# Design review of a nanobody against a DUF5655 domain-containing protein

An arginine on a strand of the target stands out at this site: the starting nanobody meets it with a hydrophobic side chain, an acidic one and a nearby basic one. The target is a DUF5655 domain-containing protein from unclassified Acidobacteriota, and the binder is a 114-residue VHH.

Target sequence: MEIGIVRNRLTRAIAGARERTQQRRERTVTAGRAYEQFLEVVATPLARQIASSLKAEGYSFTVFTPGGGLRLANDRGRDDFIEFALDAASEPAQVVCRVSHTHGSRTLSDERPVKPHTPPDALTEEDVLAFLLDALEPWIER

Starting binder: QVQLQESGGGLVQAGGSLRLSCAASGSVTSIDAMGWYRQAPGKQREFVAISEPGSTAYAGSVKGRFTISRDNAKNTVYLQMNSLEPEDTAVYYCNVKIGYLSYWGQGTQVTVSA

This is the structural model for those sequences.
């Protein structure tokens, strides 16, 4: 095989790899912007409504936005919260929550998607409400 | 983008010790939380330890035996695992939060023989 053919094949392969990398970067930026809008328009207003309703029922929760994120925290201790994050490495990108609660001296914590395989711009208010009600059960049942 | 590289896993006899490391590289800004999870074959992933500003938490099964620590200058989290038991055998995963972004490592195998 002539050396010119090898160079052309390699050049095209390198160009293809660079294009795929650029597309991934663009998707990550787009997902981040969609996530920020999702937090502002959907998740934060809903979390504040939930915190107010819980307070009326005797459960003390506070809404924080640390580092541009969102945390719905129970006032019992610093390890009791539901925190929103973005997993931009998944395809599609998905909104995840770290749900952390204490059980005696033990901390139980896990990160799971609000709705699997669903990007921020496809999540509805009902999707988030259903997730939060499920995640809150350990505190409400106690 | 941020990449996480776990290291320090391996084979060790019961009662032994290992130190896991997870280094974050790439577009790393201020790290909000760093932690460790593990998954044994056929089991669900479970929480091990997490370090946040002003807070450190451990799963009940590892408390007193494992210690999480951070070197913020190196963007690295460590897990010192002492008094290892066969039940600690698993793939150990690093998780890092930077702002609202959550990143996971590829995992490092820890095997504890009787």
């Amino acid at each position: 095989m002539e050396i010119g053919i090898v160079r052309n094949r390699l050049t095209r392969a390198i160009a293809g790899a660079r294009e795929r990398t650029q597309q991934r970067r663009e998707r990550t930026v787009t997902a981040g912007r969609a996530y920020e809008q999702f937090l502002e328009v959907v998740a934060t207003p809903l979390a504040r409504q939930i915190a107010s309703s819980l307070k009326a029922e005797g459960y003390s929760f506070t809404v924080f936005t640390p580092g541009g994120g969102l945390r719905l925290a129970n006032d019992r201790g610093r390890d009791d919260f539901i925190e929103f994050a973005l997993d931009a490495a998944s395809e599609p990108a998905q909104v995840v929550c770290r749900v952390s609660h204490t059980h005696g001296s033990r901390t139980l914590s896990d990160e799971r998607p609000v709705k699997p395989h669903t990007p921020p711009d496809a999540l509805t208010e009902e999707d988030v409400l259903a997730f939060l009600l499920d995640a809150l059960e350990p505190w409400i049942e106690r | 983008q941020v990449q996480l590289q776990e290291s320090g896993g391996g084979l060790v006899q019961a009662g032994g010790s290992l130190r896991l490391s997870c280094a974050a590289s790439g577009s790393v800004t201020s790290i909000d939380a760093m932690g460790w999870y593990r998954q044994a074959p056929g089991k669900q992933r479970e929480f091990v330890a997490i370090s946040e500003p002003g807070s450190t938490a451990y799963a009940g099964s590892v408390k007193g035996r494992f210690t999480i620590s951070r070197d913020n200058a190196k963007n690295t989290v460590y897990l010192q695992m002492n008094s290892l038991e066969p039940e600690d055998t698993a793939v150990y995963y690093c998780n890092v939060k930077i702002g609202y972004l959550s990143y996971w490592g590829q995992g490092t195998q820890v095997t504890v023989s009787a």

That arginine is the target's Arg98. Numbering runs sequentially along each chain, without an antibody scheme. However plausible, the structures and binding effects described here are only predictions, not measurements.

Round 1. The starting design receives Glu52→Lys/Ala57→Asn/Tyr100→Leu. In CDR2, Glu52 forms salt bridges with target Arg71 and Arg98, and Ala57 rests against target Thr107. In CDR3, Tyr100 contacts target Tyr35, Glu36 and Leu86, hydrogen bonding to Glu36. Predicted binding deteriorates sharply after these mutations, and no reliable complex emerges. Placing lysine beside arginines and removing the aromatic ring are both plausible causes.

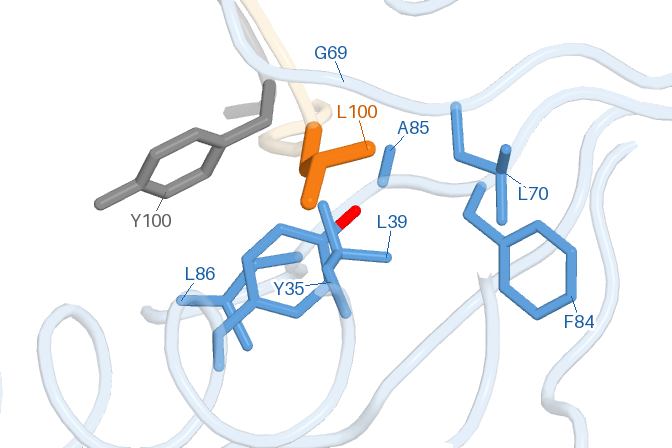
Tyr100→Leu overlaid on the earlier pose near target Tyr35 and Leu86, with the old side chain gray, the new one orange and target residues blue. In every panel, a dashed line is a polar contact in that particular model; the description keeps to bonds found in a majority of the models.

Round 2. Tyr58→Trp/Asn95→His/Leu101→Ser changes binder residues that, respectively, graze target Thr107, graze Glu111 and lie against Leu86. Swapped into the running best, the set severely impairs modelled binding. The binder cannot be placed with confidence. Serine may give up useful hydrophobic contact, though either enlarged side chain could also interfere.

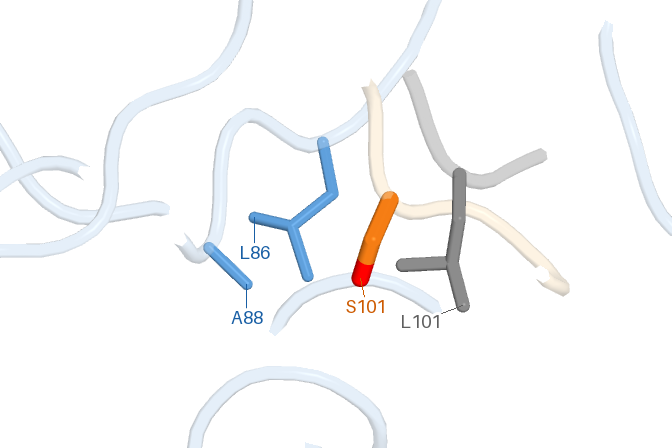
Leu101→Ser beside target Leu86 and Ala88.

Round 3. Gly99→Leu/Tyr100→Leu/Leu101→Ile rewrites a stretch of CDR3. Gly99 has no stable target contact, while Tyr100 and Leu101 both touch target Leu86, with which Tyr100 also shares a backbone hydrogen bond. For predicted binding, the combination is very harmful. Its contacts are uncertain, but hydrophobic character alone seems insufficient in this loop.

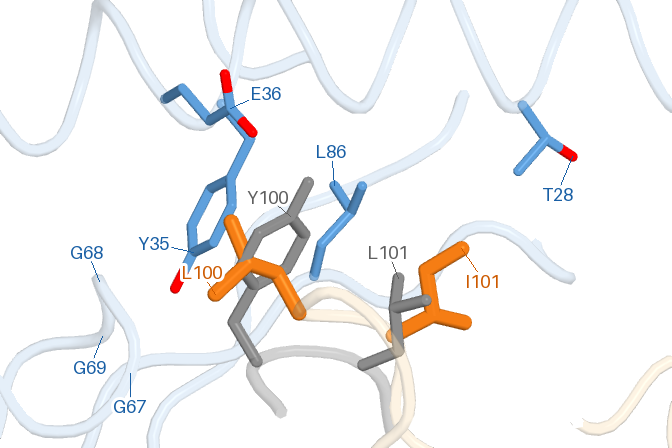
Tyr100→Leu/Leu101→Ile with target Tyr35, Glu36 and Leu86.

Round 4. Gly54→Asp/Gly99→Met replaces two binder glycines, of which only Gly54 engages the target, through a hydrogen bond from its backbone to Arg78. The pair strongly disfavors computed binding and leaves no dependable pose. Glycine allows backbone angles and tight spaces that other residues do not, so it can matter even without a contact.

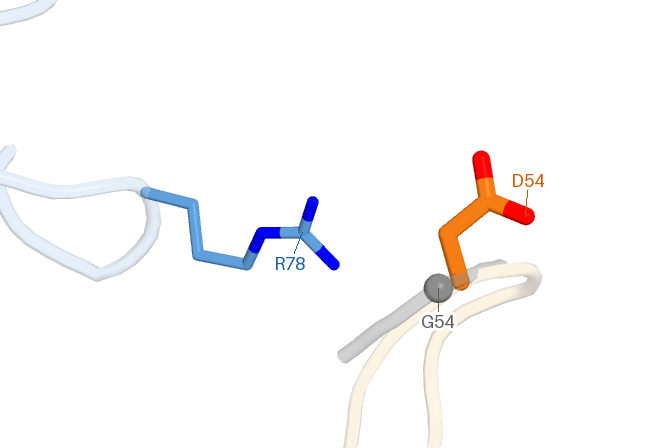
Gly54→Asp overlaid on the earlier pose beside target Arg78.

Round 5. Asn95→Gly/Gly99→Val alters CDR3 residues whose only contact is the light touch of Asn95 on target Glu111. In predicted binding, the variant underperforms the running best by a wide margin. Its placement is unresolved, and the old contacts do not explain the loss. A disturbed loop shape is one possibility.

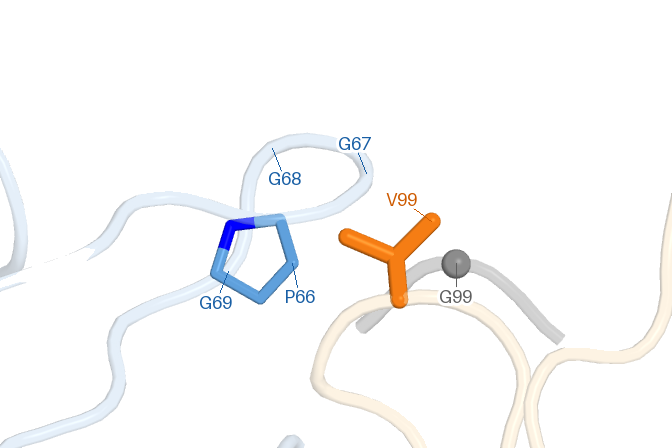
Gly99→Val overlaid on the earlier pose near target Pro66 through Gly69.

Round 6. Glu52→Tyr/Ala57→Thr/Ala59→Ser replaces the binder's partner for target Arg71 and Arg98, along with two alanines next to target Thr107. Built from the running best, the variant is expected to be much the weaker binder. No trustworthy arrangement is found. As in round 1, loss of the negative charge at position 52 is a reasonable suspect, though it is not tested alone.

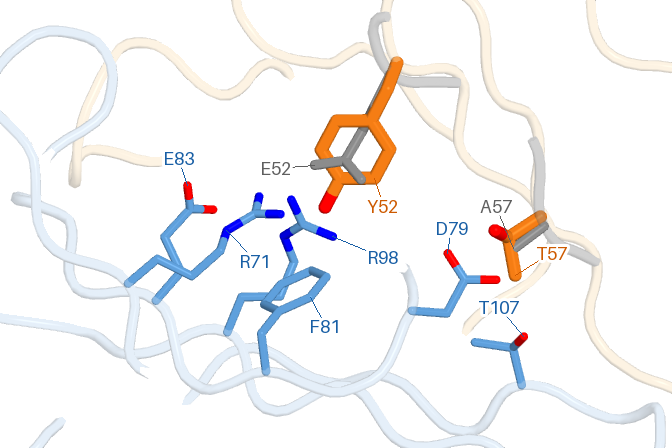
Glu52→Tyr/Ala57→Thr overlaid on the earlier pose with target Arg71, Arg98 and Thr107.

Round 7. The mutations are Ser55→His/Tyr100→Val/Leu101→Asn. Binder Ser55 touches target Arg78 and hydrogen bonds to Asp79, while the other two lie against target Leu86. Modelled binding deteriorates greatly, with no clear bound geometry. Stripping nonpolar surface from CDR3 probably hurts, and histidine may fit poorly in place of the small serine.

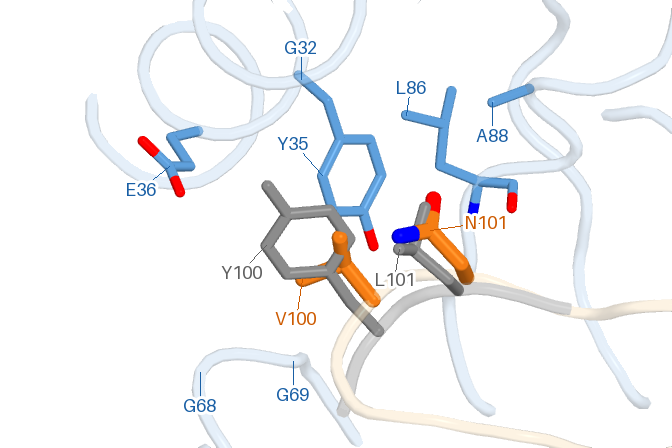
Tyr100→Val/Leu101→Asn overlaid on the earlier pose with target Tyr35, Glu36 and Leu86.

Round 8. Gly54→Asp/Ala57→Ser revisits the binder's backbone bond to target Arg78 and its contact with target Thr107. Introduced into the running best, the pair leaves predicted binding about the same and is not kept. Asp54 only brushes target Arg78, Ser57 only brushes target Asp79 and Thr107, and binder Ser55 loses its hydrogen bond. Less repulsion between binder Glu52 and target Glu83 may offset this. Since Asp54 is tolerated here, Gly99→Met becomes the likelier problem in round 4.

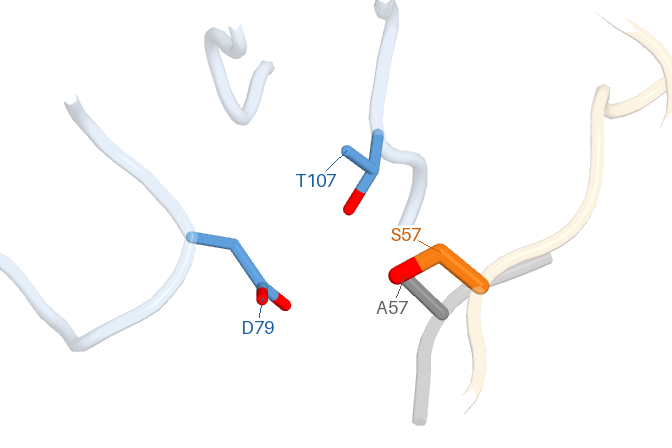
Ala57→Ser with target Asp79 and Thr107.

Round 9. Thr56→Ile/Asn95→Tyr changes a binder threonine with no stable target contact and the asparagine that skims target Glu111. For computed binding, the pair is beneficial, and it becomes the running best. Tyr95 lies against target Arg98 and Glu111 and hydrogen bonds to the latter. Binder Tyr37 also gains a hydrogen bond to target Ser109, and binder Lys97 settles against target Glu83. Ile56 still makes no lasting contact, so the tyrosine's longer reach is the likelier explanation, though neither mutation is isolated.

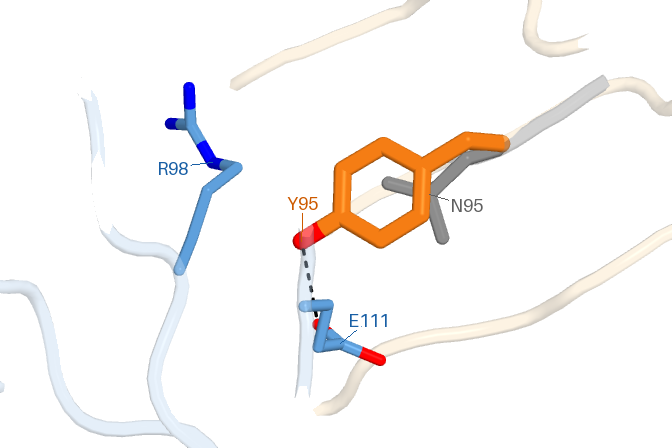
Asn95→Tyr with target Arg98 and Glu111.

Round 10. Ser55→Glu/Tyr100→Lys/Ser102→Val replaces binder side chains that hydrogen bond to target Asp79, Glu36 and Glu111, respectively. Ser102 also pairs with the backbone of target Leu86. These mutations heavily disfavor predicted binding, and the complex is poorly defined. Likely costs include an acid beside target Asp79 and the loss of the binder's ring at 100 and hydroxyl at 102.

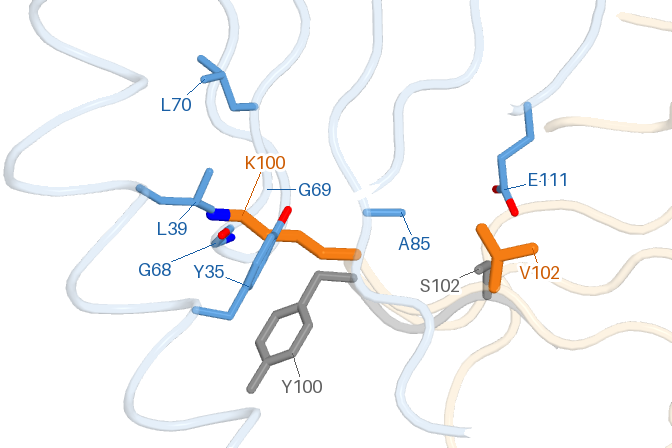
Tyr100→Lys/Ser102→Val overlaid on the earlier pose with target Tyr35, Ala85 and Glu111.

Round 11. Glu52→Asp/Ser102→Tyr shortens the acid that bridges target Arg71 and Arg98 and enlarges the serine bonded to target Leu86 and Glu111. The variant's modelled binding falls far short of the running best. Without a credible pose, the cause is open: aspartate may lack the necessary reach, or the new tyrosine may not suit its present binder neighbors.

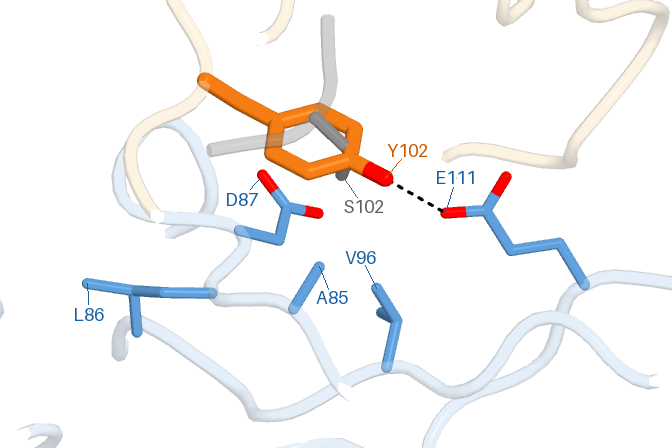
Ser102→Tyr with target Ala85, Leu86, Val96 and Glu111.

Round 12. Glu52→Asp/Ala57→Ser combines the same shortening with a change to the alanine against target Thr107. The variant is predicted to be a weaker binder than the running best. Asp52 keeps the salt bridge to target Arg98 but loses Arg71, while Ser57 retains the Thr107 contact and hydrogen bonds to target Asp79. The added bond apparently fails to compensate, suggesting that length matters at 52 as well as charge.

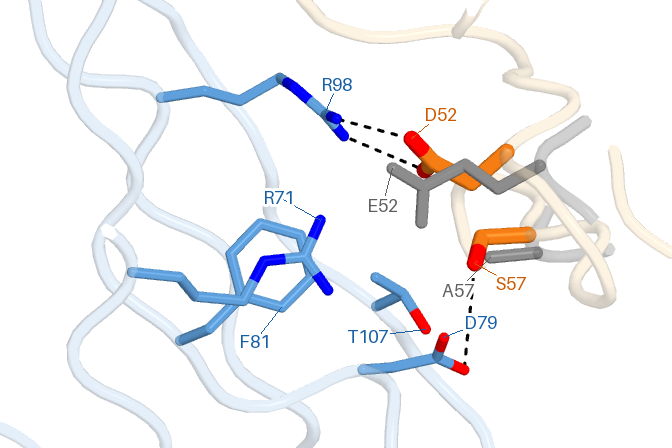
Glu52→Asp/Ala57→Ser with target Arg71, Asp79, Arg98 and Thr107.

Round 13. Ile50→Trp/Tyr58→Leu changes the binder isoleucine resting on target Arg98 and the tyrosine at the edge of target Thr107. Computed binding deteriorates steeply, and no convincing pose remains. Tryptophan may be too bulky beside the arginine, although the loss of Tyr58 could contribute.

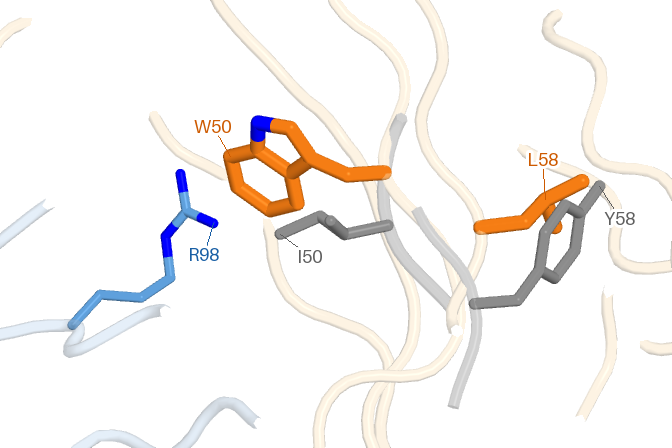
Ile50→Trp/Tyr58→Leu with target Arg98.

Round 14. Tyr95→Phe/Leu101→Arg removes the binder hydroxyl bonded to target Glu111 and replaces the leucine against target Leu86. Placed in the running best, the pair badly impairs predicted binding. New contacts cannot be assigned. A charged arginine seems a poor partner for the target's leucine, and the missing hydrogen bond may add to the cost.

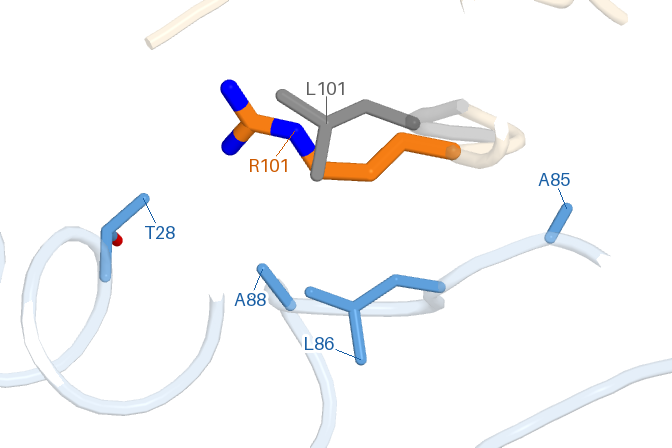
Leu101→Arg overlaid on the earlier pose with target Thr28, Leu86 and Ala88.

Round 15. The mutations are Ala57→Ser/Tyr95→Asn/Ser102→Tyr. Binder Ala57 touches target Thr107, Tyr95 touches target Arg98 and Glu111, and Ser102 bonds to target Leu86 and Glu111. For predicted binding, the set is beneficial, and it is kept. The pose shifts, with Ser57 now hydrogen bonding to the target backbone at Thr107 and Ser109 and to the Ser109 side chain. Tyr102 preserves the serine's bonds and adds contact with target Ala85 and Val96, while Asn95 has no stable contact. Binder Tyr37 moves to target Glu111, and binder Arg45 loses its salt bridge to target Asp110. Compared with round 11, Tyr102 may profit from the retained Glu52 or from the room freed at 95, but no mutation can be credited alone.

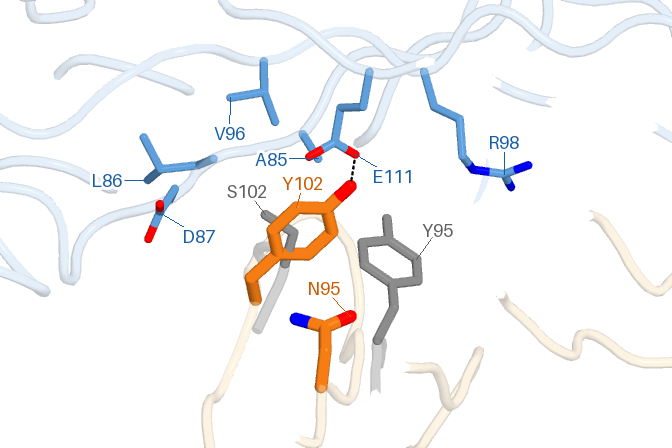
Ser102→Tyr/Tyr95→Asn with target Ala85, Val96, Arg98 and Glu111.

The round 15 design is the best overall, with a confidently modelled interface and far better predicted binding than the start. It carries Thr56→Ile/Ala57→Ser/Ser102→Tyr, position 95 having returned to asparagine.

Final binder: QVQLQESGGGLVQAGGSLRLSCAASGSVTSIDAMGWYRQAPGKQREFVAISEPGSISYAGSVKGRFTISRDNAKNTVYLQMNSLEPEDTAVYYCNVKIGYLYYWGQGTQVTVSA

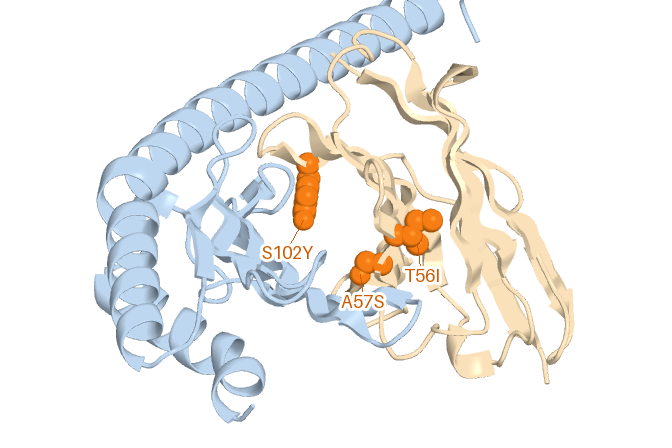
The whole final complex, with the target pale blue, the binder pale orange and side chains that differ from the start as orange spheres.

The predictions favor a CDR3 that pairs with the backbone of target Leu86 through positions 100 and 102. They favor tyrosine at 100 against the target helix bearing Tyr35 and Glu36, leucine at 101 against target Leu86, and Lys97 opposite target Glu83. Both improvements put a tyrosine within bonding reach of target Glu111, from either 95 or 102. The only variant with both tyrosines fares very badly, though it also carries Asp52.

In CDR2, the models prefer glutamate at 52 to span target Arg71 and Arg98, with a medium-sized hydrophobic residue at 50 against Arg98. Small hydroxyl side chains at 55 and 57 suit target Asp79 and the Thr107 to Ser109 strand, which also pairs with the backbone of binder Tyr58. The framework aromatics Tyr37, Phe47 and Trp104 support the interface.

The predictions argue against shortening Glu52 or removing its charge, adding bulk at Ile50 or Gly99, and replacing Tyr100 or Leu101. Every round changes several binder residues, so each of these preferences remains an inference from combinations.